Researcher: The target is the arsenical resistance operon repressor from Bacillota, possibly one domain of it: MNNADLIFKALSDPIRLDILKKLYSADSVCVCELVDIFDLSQSKLSYHLKLLLSANLINKTSEGKWNFYSVNKNEISNILTYEAIKKLFL
The starting design is an 87-residue minibinder: SPGARAQLHAQLRKIHNRFAALVKMFSKLAKERTGKKREKALSYAIQFLASMKDIIKELRENGFNDLADEMTVKYNEAAKALKEAEQ

Structure prediction before any mutation:
């Protein structure tokens, strides 16, 4: 699957768009918050996060045993216009 | 160096403040919930509070007592929120 296919797949799901929107509104978000907000099993959430990571749309950092996620704003700006970002995530 | 230490301390404050906010958020959610969802919220709050305590312990062990005292104030505020949620 080429990079464009990965990006299209990542952006074609309303749950993943809502995850991106949540990450846009915050500096970084704990996986525990995402599990709680989206009421998903950890495995289902991990699948969505893996697709977003593979498309390079989010970043993962670790702080102790905790994983945090943030939006890759530079990559999203390379893919979407500011107007699209505003409508979808702001 | 003093610059590197100051930057490290700023990063630790940011992490500590983030954990405090998570304790407060999950404590509030626990007050609104029952059953398994309440137990999960309390468990997260307890774990983040423990993580805050570990940061303070590490600072004291390395001689940064002024910063540890500062962080203890935030820790006590978060602990109070959790205690109220457990009632």
């Amino acid at each position: 699957m080429n990079n464009a296919d990965l990006i299209f797949k990542a952006l074609s799901d309303p749950i993943r768009l809502d995850i991106l929107k949540k990450l846009y509104s915050a500096d970084s978000v704990c996986v525990c918050e995402l599990v709680d907000i989206f009421d998903l099993s950890q495995s289902k959430l991990s699948y969505h996060l893996k697709l977003l990571l593979s498309a390079n749309l989010i970043n993962k950092t670790s702080e102790g045993k905790w994983n945090f996620y943030s939006v890759n704003k530079n990559e999203i700006s390379n893919i979407l216009t500011y107007e699209a970002i505003k409508k979808l995530f702001l | 160096s003093p610059g590197a230490r100051a930057q490290l301390h700023a990063q630790l404050r940011k992490i500590h403040n983030r954990f405090a906010a998570l304790v407060k958020m999950f404590s509030k959610l626990a007050k609104e919930r029952t059953g398994k969802k309440r137990e999960k919220a309390l468990s997260y709050a307890i774990q983040f509070l423990a993580s805050m305590k570990d940061i303070i312990k590490e600072l004291r062990e390395n001689g940064f007592n002024d910063l540890a005292d500062e962080m203890t104030v935030k820790y006590n505020e978060a602990a109070k929120a959790l205690k109220e949620a457990e009632q």
How does it sit on the target?

Modeller: It cannot be placed reliably, so its contacts are unknown. Every structure and outcome here is computed, and none has been confirmed by experiment.

Researcher: Is H16->F, in the binder's first helix, predicted to bind worse?

Modeller: No, about equally. The placement stays uncertain, and the start remains the running best.

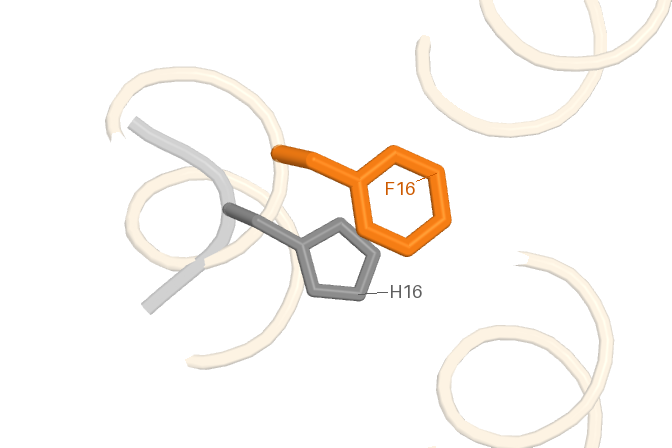
H16->F, with the old side chain gray and the new one orange; target residues, blue in close-ups, are too distant to appear here. Here and below, any dashes link polar atoms that lie close in one sampled model; the description keeps to bonds found in a majority of the models.

Researcher: Compare F48->W, in the second helix, with the running best. Which is modelled to bind more tightly?

Modeller: The running best. Neither design has a dependable pose, so contacts cannot explain the difference.

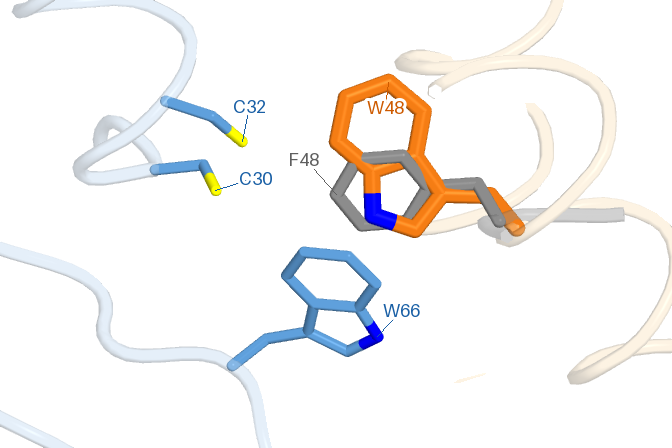
F48->W with target C30, C32 and W66.

Researcher: Should K40->M, also in the second helix, make the binder stick better?

Modeller: No, predicted binding is worse. Methionine removes a positive charge, which may matter, but the pose is still unresolved.

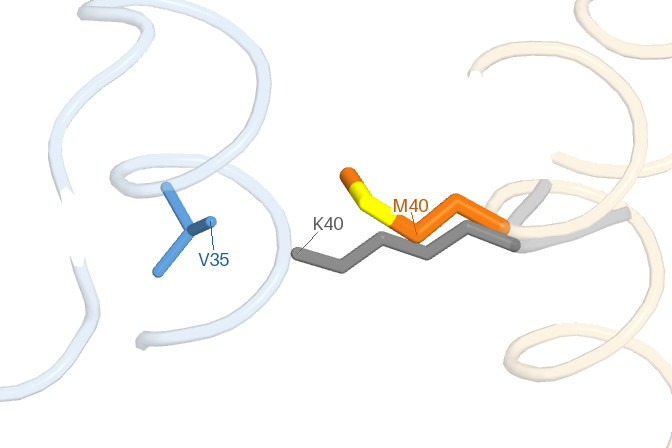
K40->M with target V35.

Researcher: Does F26->K, in the first helix, bring stronger predicted binding?

Modeller: No, it weakens. A flexible, charged chain replaces a hydrophobic ring, though there are no trustworthy contacts to interpret.

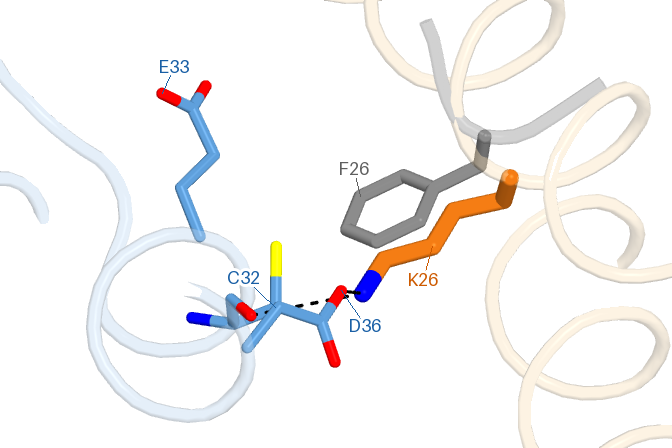
F26->K with target C32, E33 and D36.

Researcher: Is K14->L, in the same helix, expected to bind worse?

Modeller: No, about equally. This design also lacks a settled placement, so the start stays the running best.

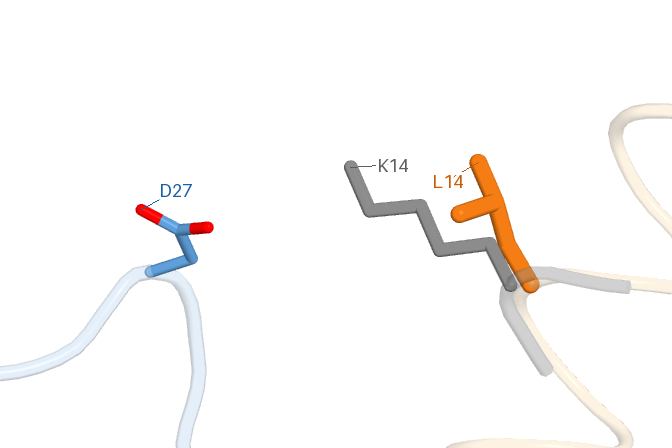
K14->L with target D27.

Researcher: Between K40->R and the running best, which has the tighter predicted binding?

Modeller: K40->R, which is carried forward. The binder now takes a defined pose, with R40 lying against target V35 and forming a salt bridge with target D39. Lysine is positive too, so arginine's longer reach and broader charged tip probably matter. Methionine could not form that bridge.

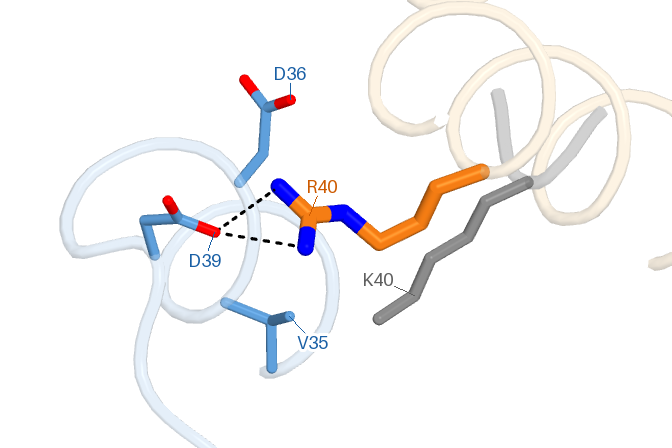
K40->R with target V35, D36 and D39.

Researcher: In this pose, binder F48 rests against target C30, C32 and W66. With R40 present, is F48->W expected to improve binding?

Modeller: No, predicted binding is far worse, and the defined pose is lost. The larger ring system may crowd this patch.

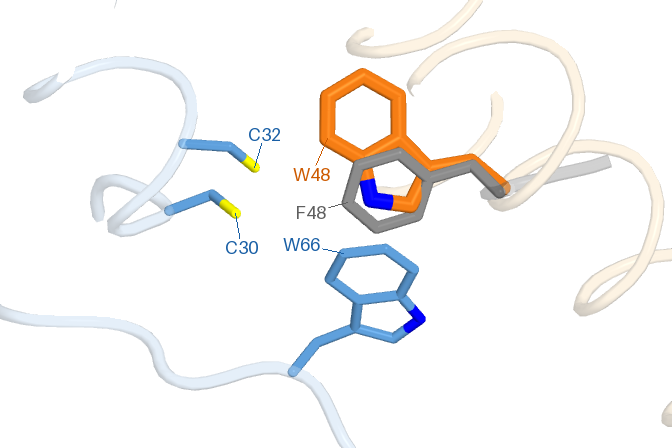
F48->W with target C30, C32 and W66.

Researcher: Does F48->L, at that same patch, give stronger computed binding than the running best?

Modeller: Yes, far stronger, and it is kept. L48 touches only target W66. Elsewhere, binder L22 trades target F68 for C30, binder Q47 reaches target K65, and binder M25 and F26 leave target E33. Leucine beats phenylalanine, which beats tryptophan, suggesting that less bulk here lets the helices settle better.

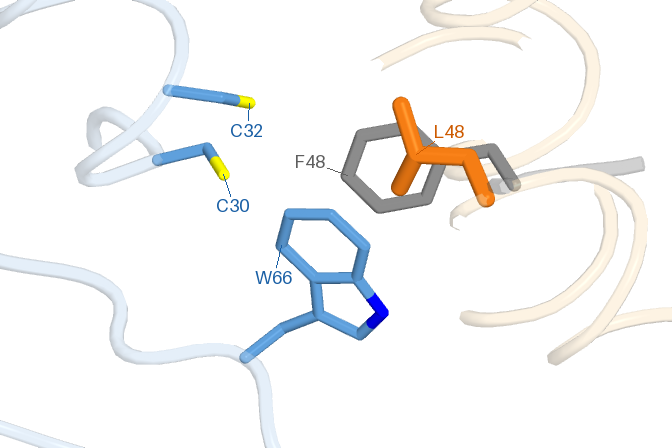
F48->L with target C30, C32 and W66.

Researcher: Binder I15, in the first helix, touches target E63, while Y44, in the second, covers target C32, V35 and W66. Is I15->S/Y44->F predicted to bind worse?

Modeller: No, better, and both substitutions are carried forward. S15 hydrogen-bonds to E63, and F44 keeps tyrosine's partners. Binder F19 gains contact with E63, while binder Q47 loses target K65. Serine plausibly suits an acidic neighbour and phenylalanine a nonpolar patch, but their contributions cannot be separated.

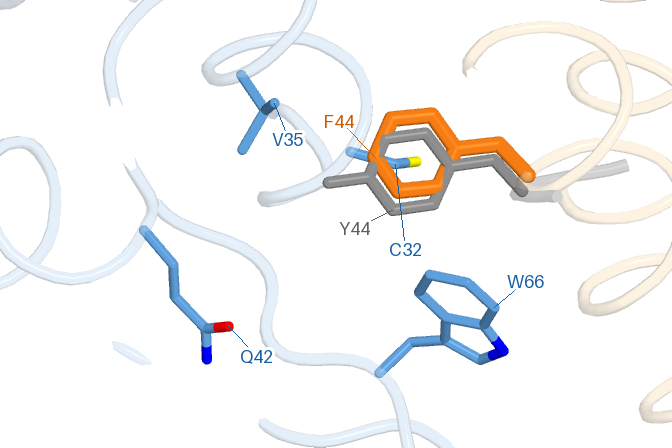
Y44->F with target C32, V35, Q42 and W66.

Researcher: In the binder's first helix, R18 hydrogen-bonds to target S28 and leans on target F68, while L29 grazes target D36. Which should bind more tightly, R18->G/L29->Y or the running best?

Modeller: The running best, by a large predicted margin. The variant has no reliable placement. Glycine removes arginine's side chain and may loosen the helix, while tyrosine may be too bulky. Either or both could be responsible.

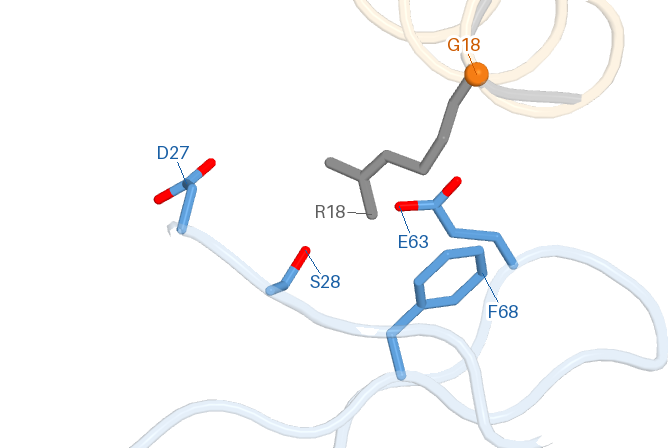
R18->G, laid onto the earlier design's pose, with target D27, S28, E63 and F68.

Researcher: Binder L22, in the first helix, currently contacts target C30, E33 and F68. Does L22->R improve the modelled binding?

Modeller: No, it stays roughly level, so leucine remains. R22 hydrogen-bonds to the backbone of target S28 and lies along E33, forming a salt bridge with it. Binder R40 also gains a bridge to target D36. These polar contacts may only repay the cost of shedding water and losing leucine's packing.

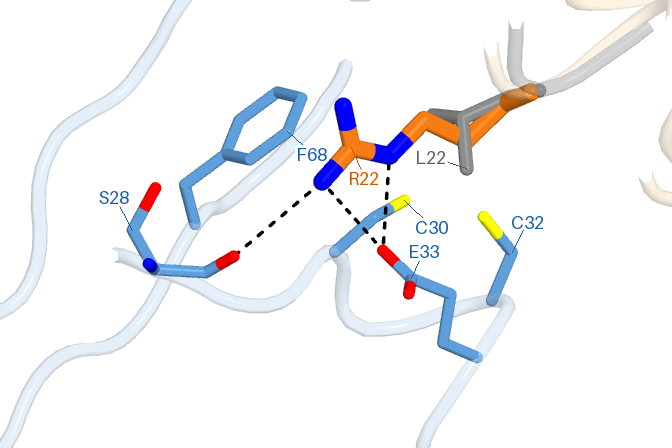
L22->R with target S28, C30, C32, E33 and F68.

Researcher: Binder L29 only brushes target D36. Does L29->K strengthen predicted binding?

Modeller: Yes, and this design becomes the running best. K29 settles against D36 and forms a salt bridge with it. A positive side chain likely complements that acid better than leucine can.

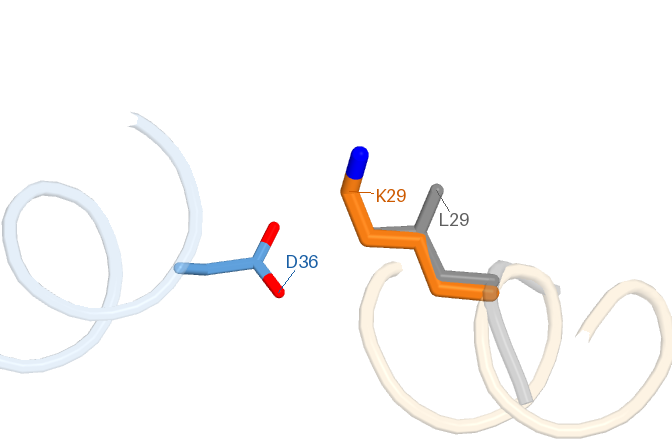
L29->K with target D36.

Researcher: Binder Q11, in the first helix, hardly reaches target E63. Is Q11->K expected to bind worse?

Modeller: No, about equally, and it is not kept. K11 makes no consistent target contact, so it probably lies too far out for its charge to help.

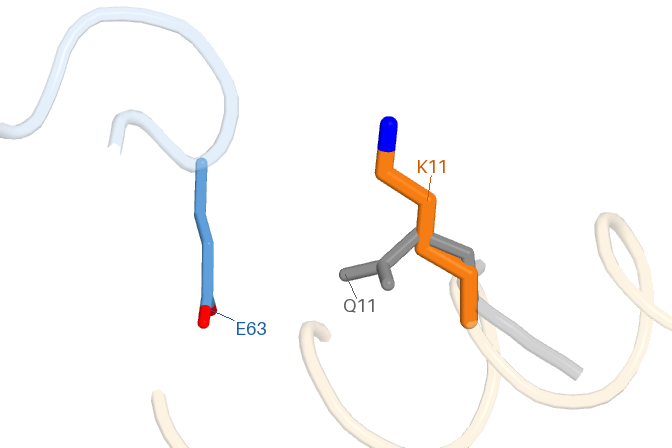
Q11->K with target E63.

Researcher: Binder L22 now sits against target C30 and E33. Which is modelled to bind more tightly, L22->Y or the running best?

Modeller: Neither; they look equivalent, so leucine stays. Y22 contacts target C30, E33 and F68, with hydrogen bonds to E33 and the C30 backbone. As with arginine, the new bonds may merely replace bonds to water.

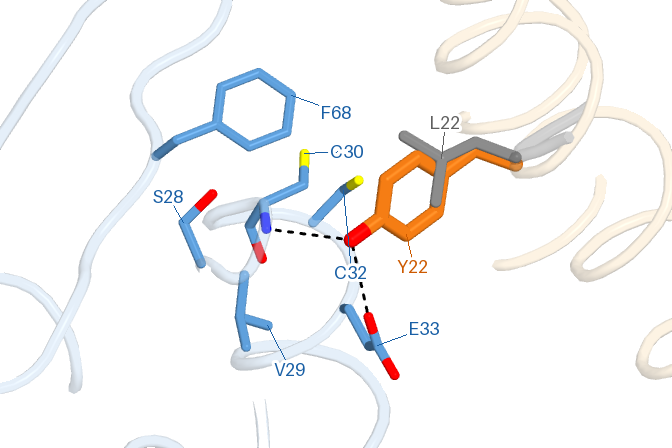
L22->Y with target S28, V29, C30, C32, E33 and F68.

Researcher: Binder Q47, in the second helix, lies against target W66. Should Q47->Y make the binder stick better?

Modeller: No, predicted binding is worse, and glutamine stays. Y47 still touches W66, so the contacts do not explain the loss.

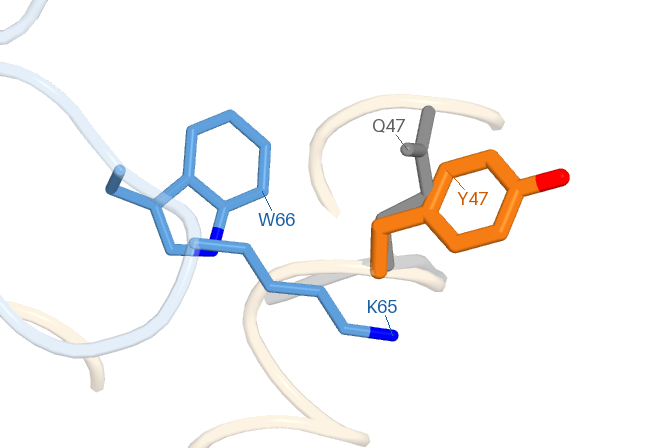
Q47->Y with target K65 and W66.

Researcher: Binder F26 rests on target C32 and D36. Does F26->N bring stronger computed binding?

Modeller: No, it weakens greatly, and phenylalanine stays. N26 only skims C32. With lysine also faring worse earlier, this position seems to need a broad hydrophobic surface.

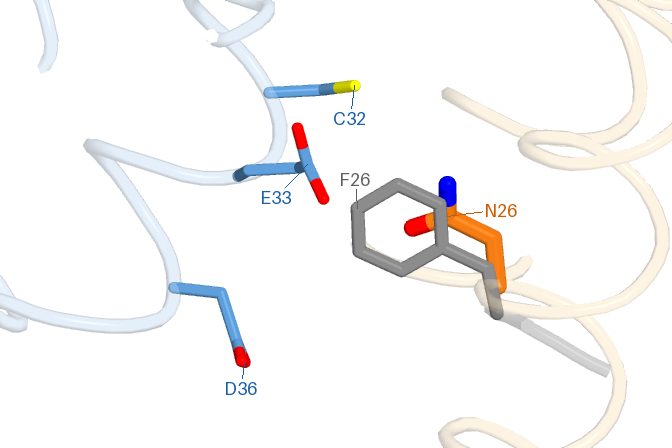
F26->N with target C32, E33 and D36.

Researcher: Which design is best overall?

Modeller: The one carrying I15->S/L29->K/K40->R/Y44->F/F48->L. It has a confidently modelled interface and is predicted to bind far better than the start. Its sequence is: SPGARAQLHAQLRKSHNRFAALVKMFSKKAKERTGKKRERALSFAIQLLASMKDIIKELRENGFNDLADEMTVKYNEAAKALKEAEQ

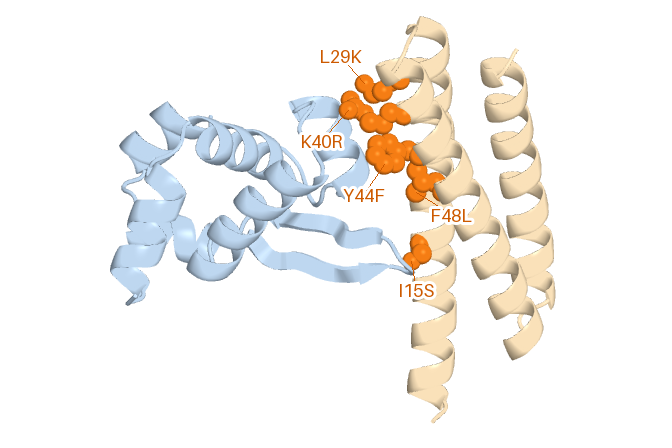
The whole final complex, with the target pale blue, the binder pale orange and side chains that differ from the start as orange spheres.

Researcher: What does this target want from a binder?

Modeller: The predictions favor two helices laying hydrophobic side chains over target C30, C32, V35, W66 and F68. Binder F19, L22, F26, F44 and L48 supply them. Size matters by position: an aromatic ring suits 26, while the smaller leucine suits 48. Position 22 is more tolerant, accepting arginine or tyrosine without gain.

Around that centre, they favor positive side chains that reach the target's acids: binder R40 to target D39, binder K29 and the loop residue R33 to target D36, and binder R18 to target E63. Binder S15 and S51 add hydrogen bonds to target E63 and W66, respectively. Among these polar positions, only 29 and 40 have their benefit isolated by single substitutions.

They disfavor tryptophan at 48, lysine or asparagine at 26, methionine at 40, tyrosine at 47, and glycine at 18 paired with tyrosine at 29. Fit and well-placed charge appear to count for more than added contacts.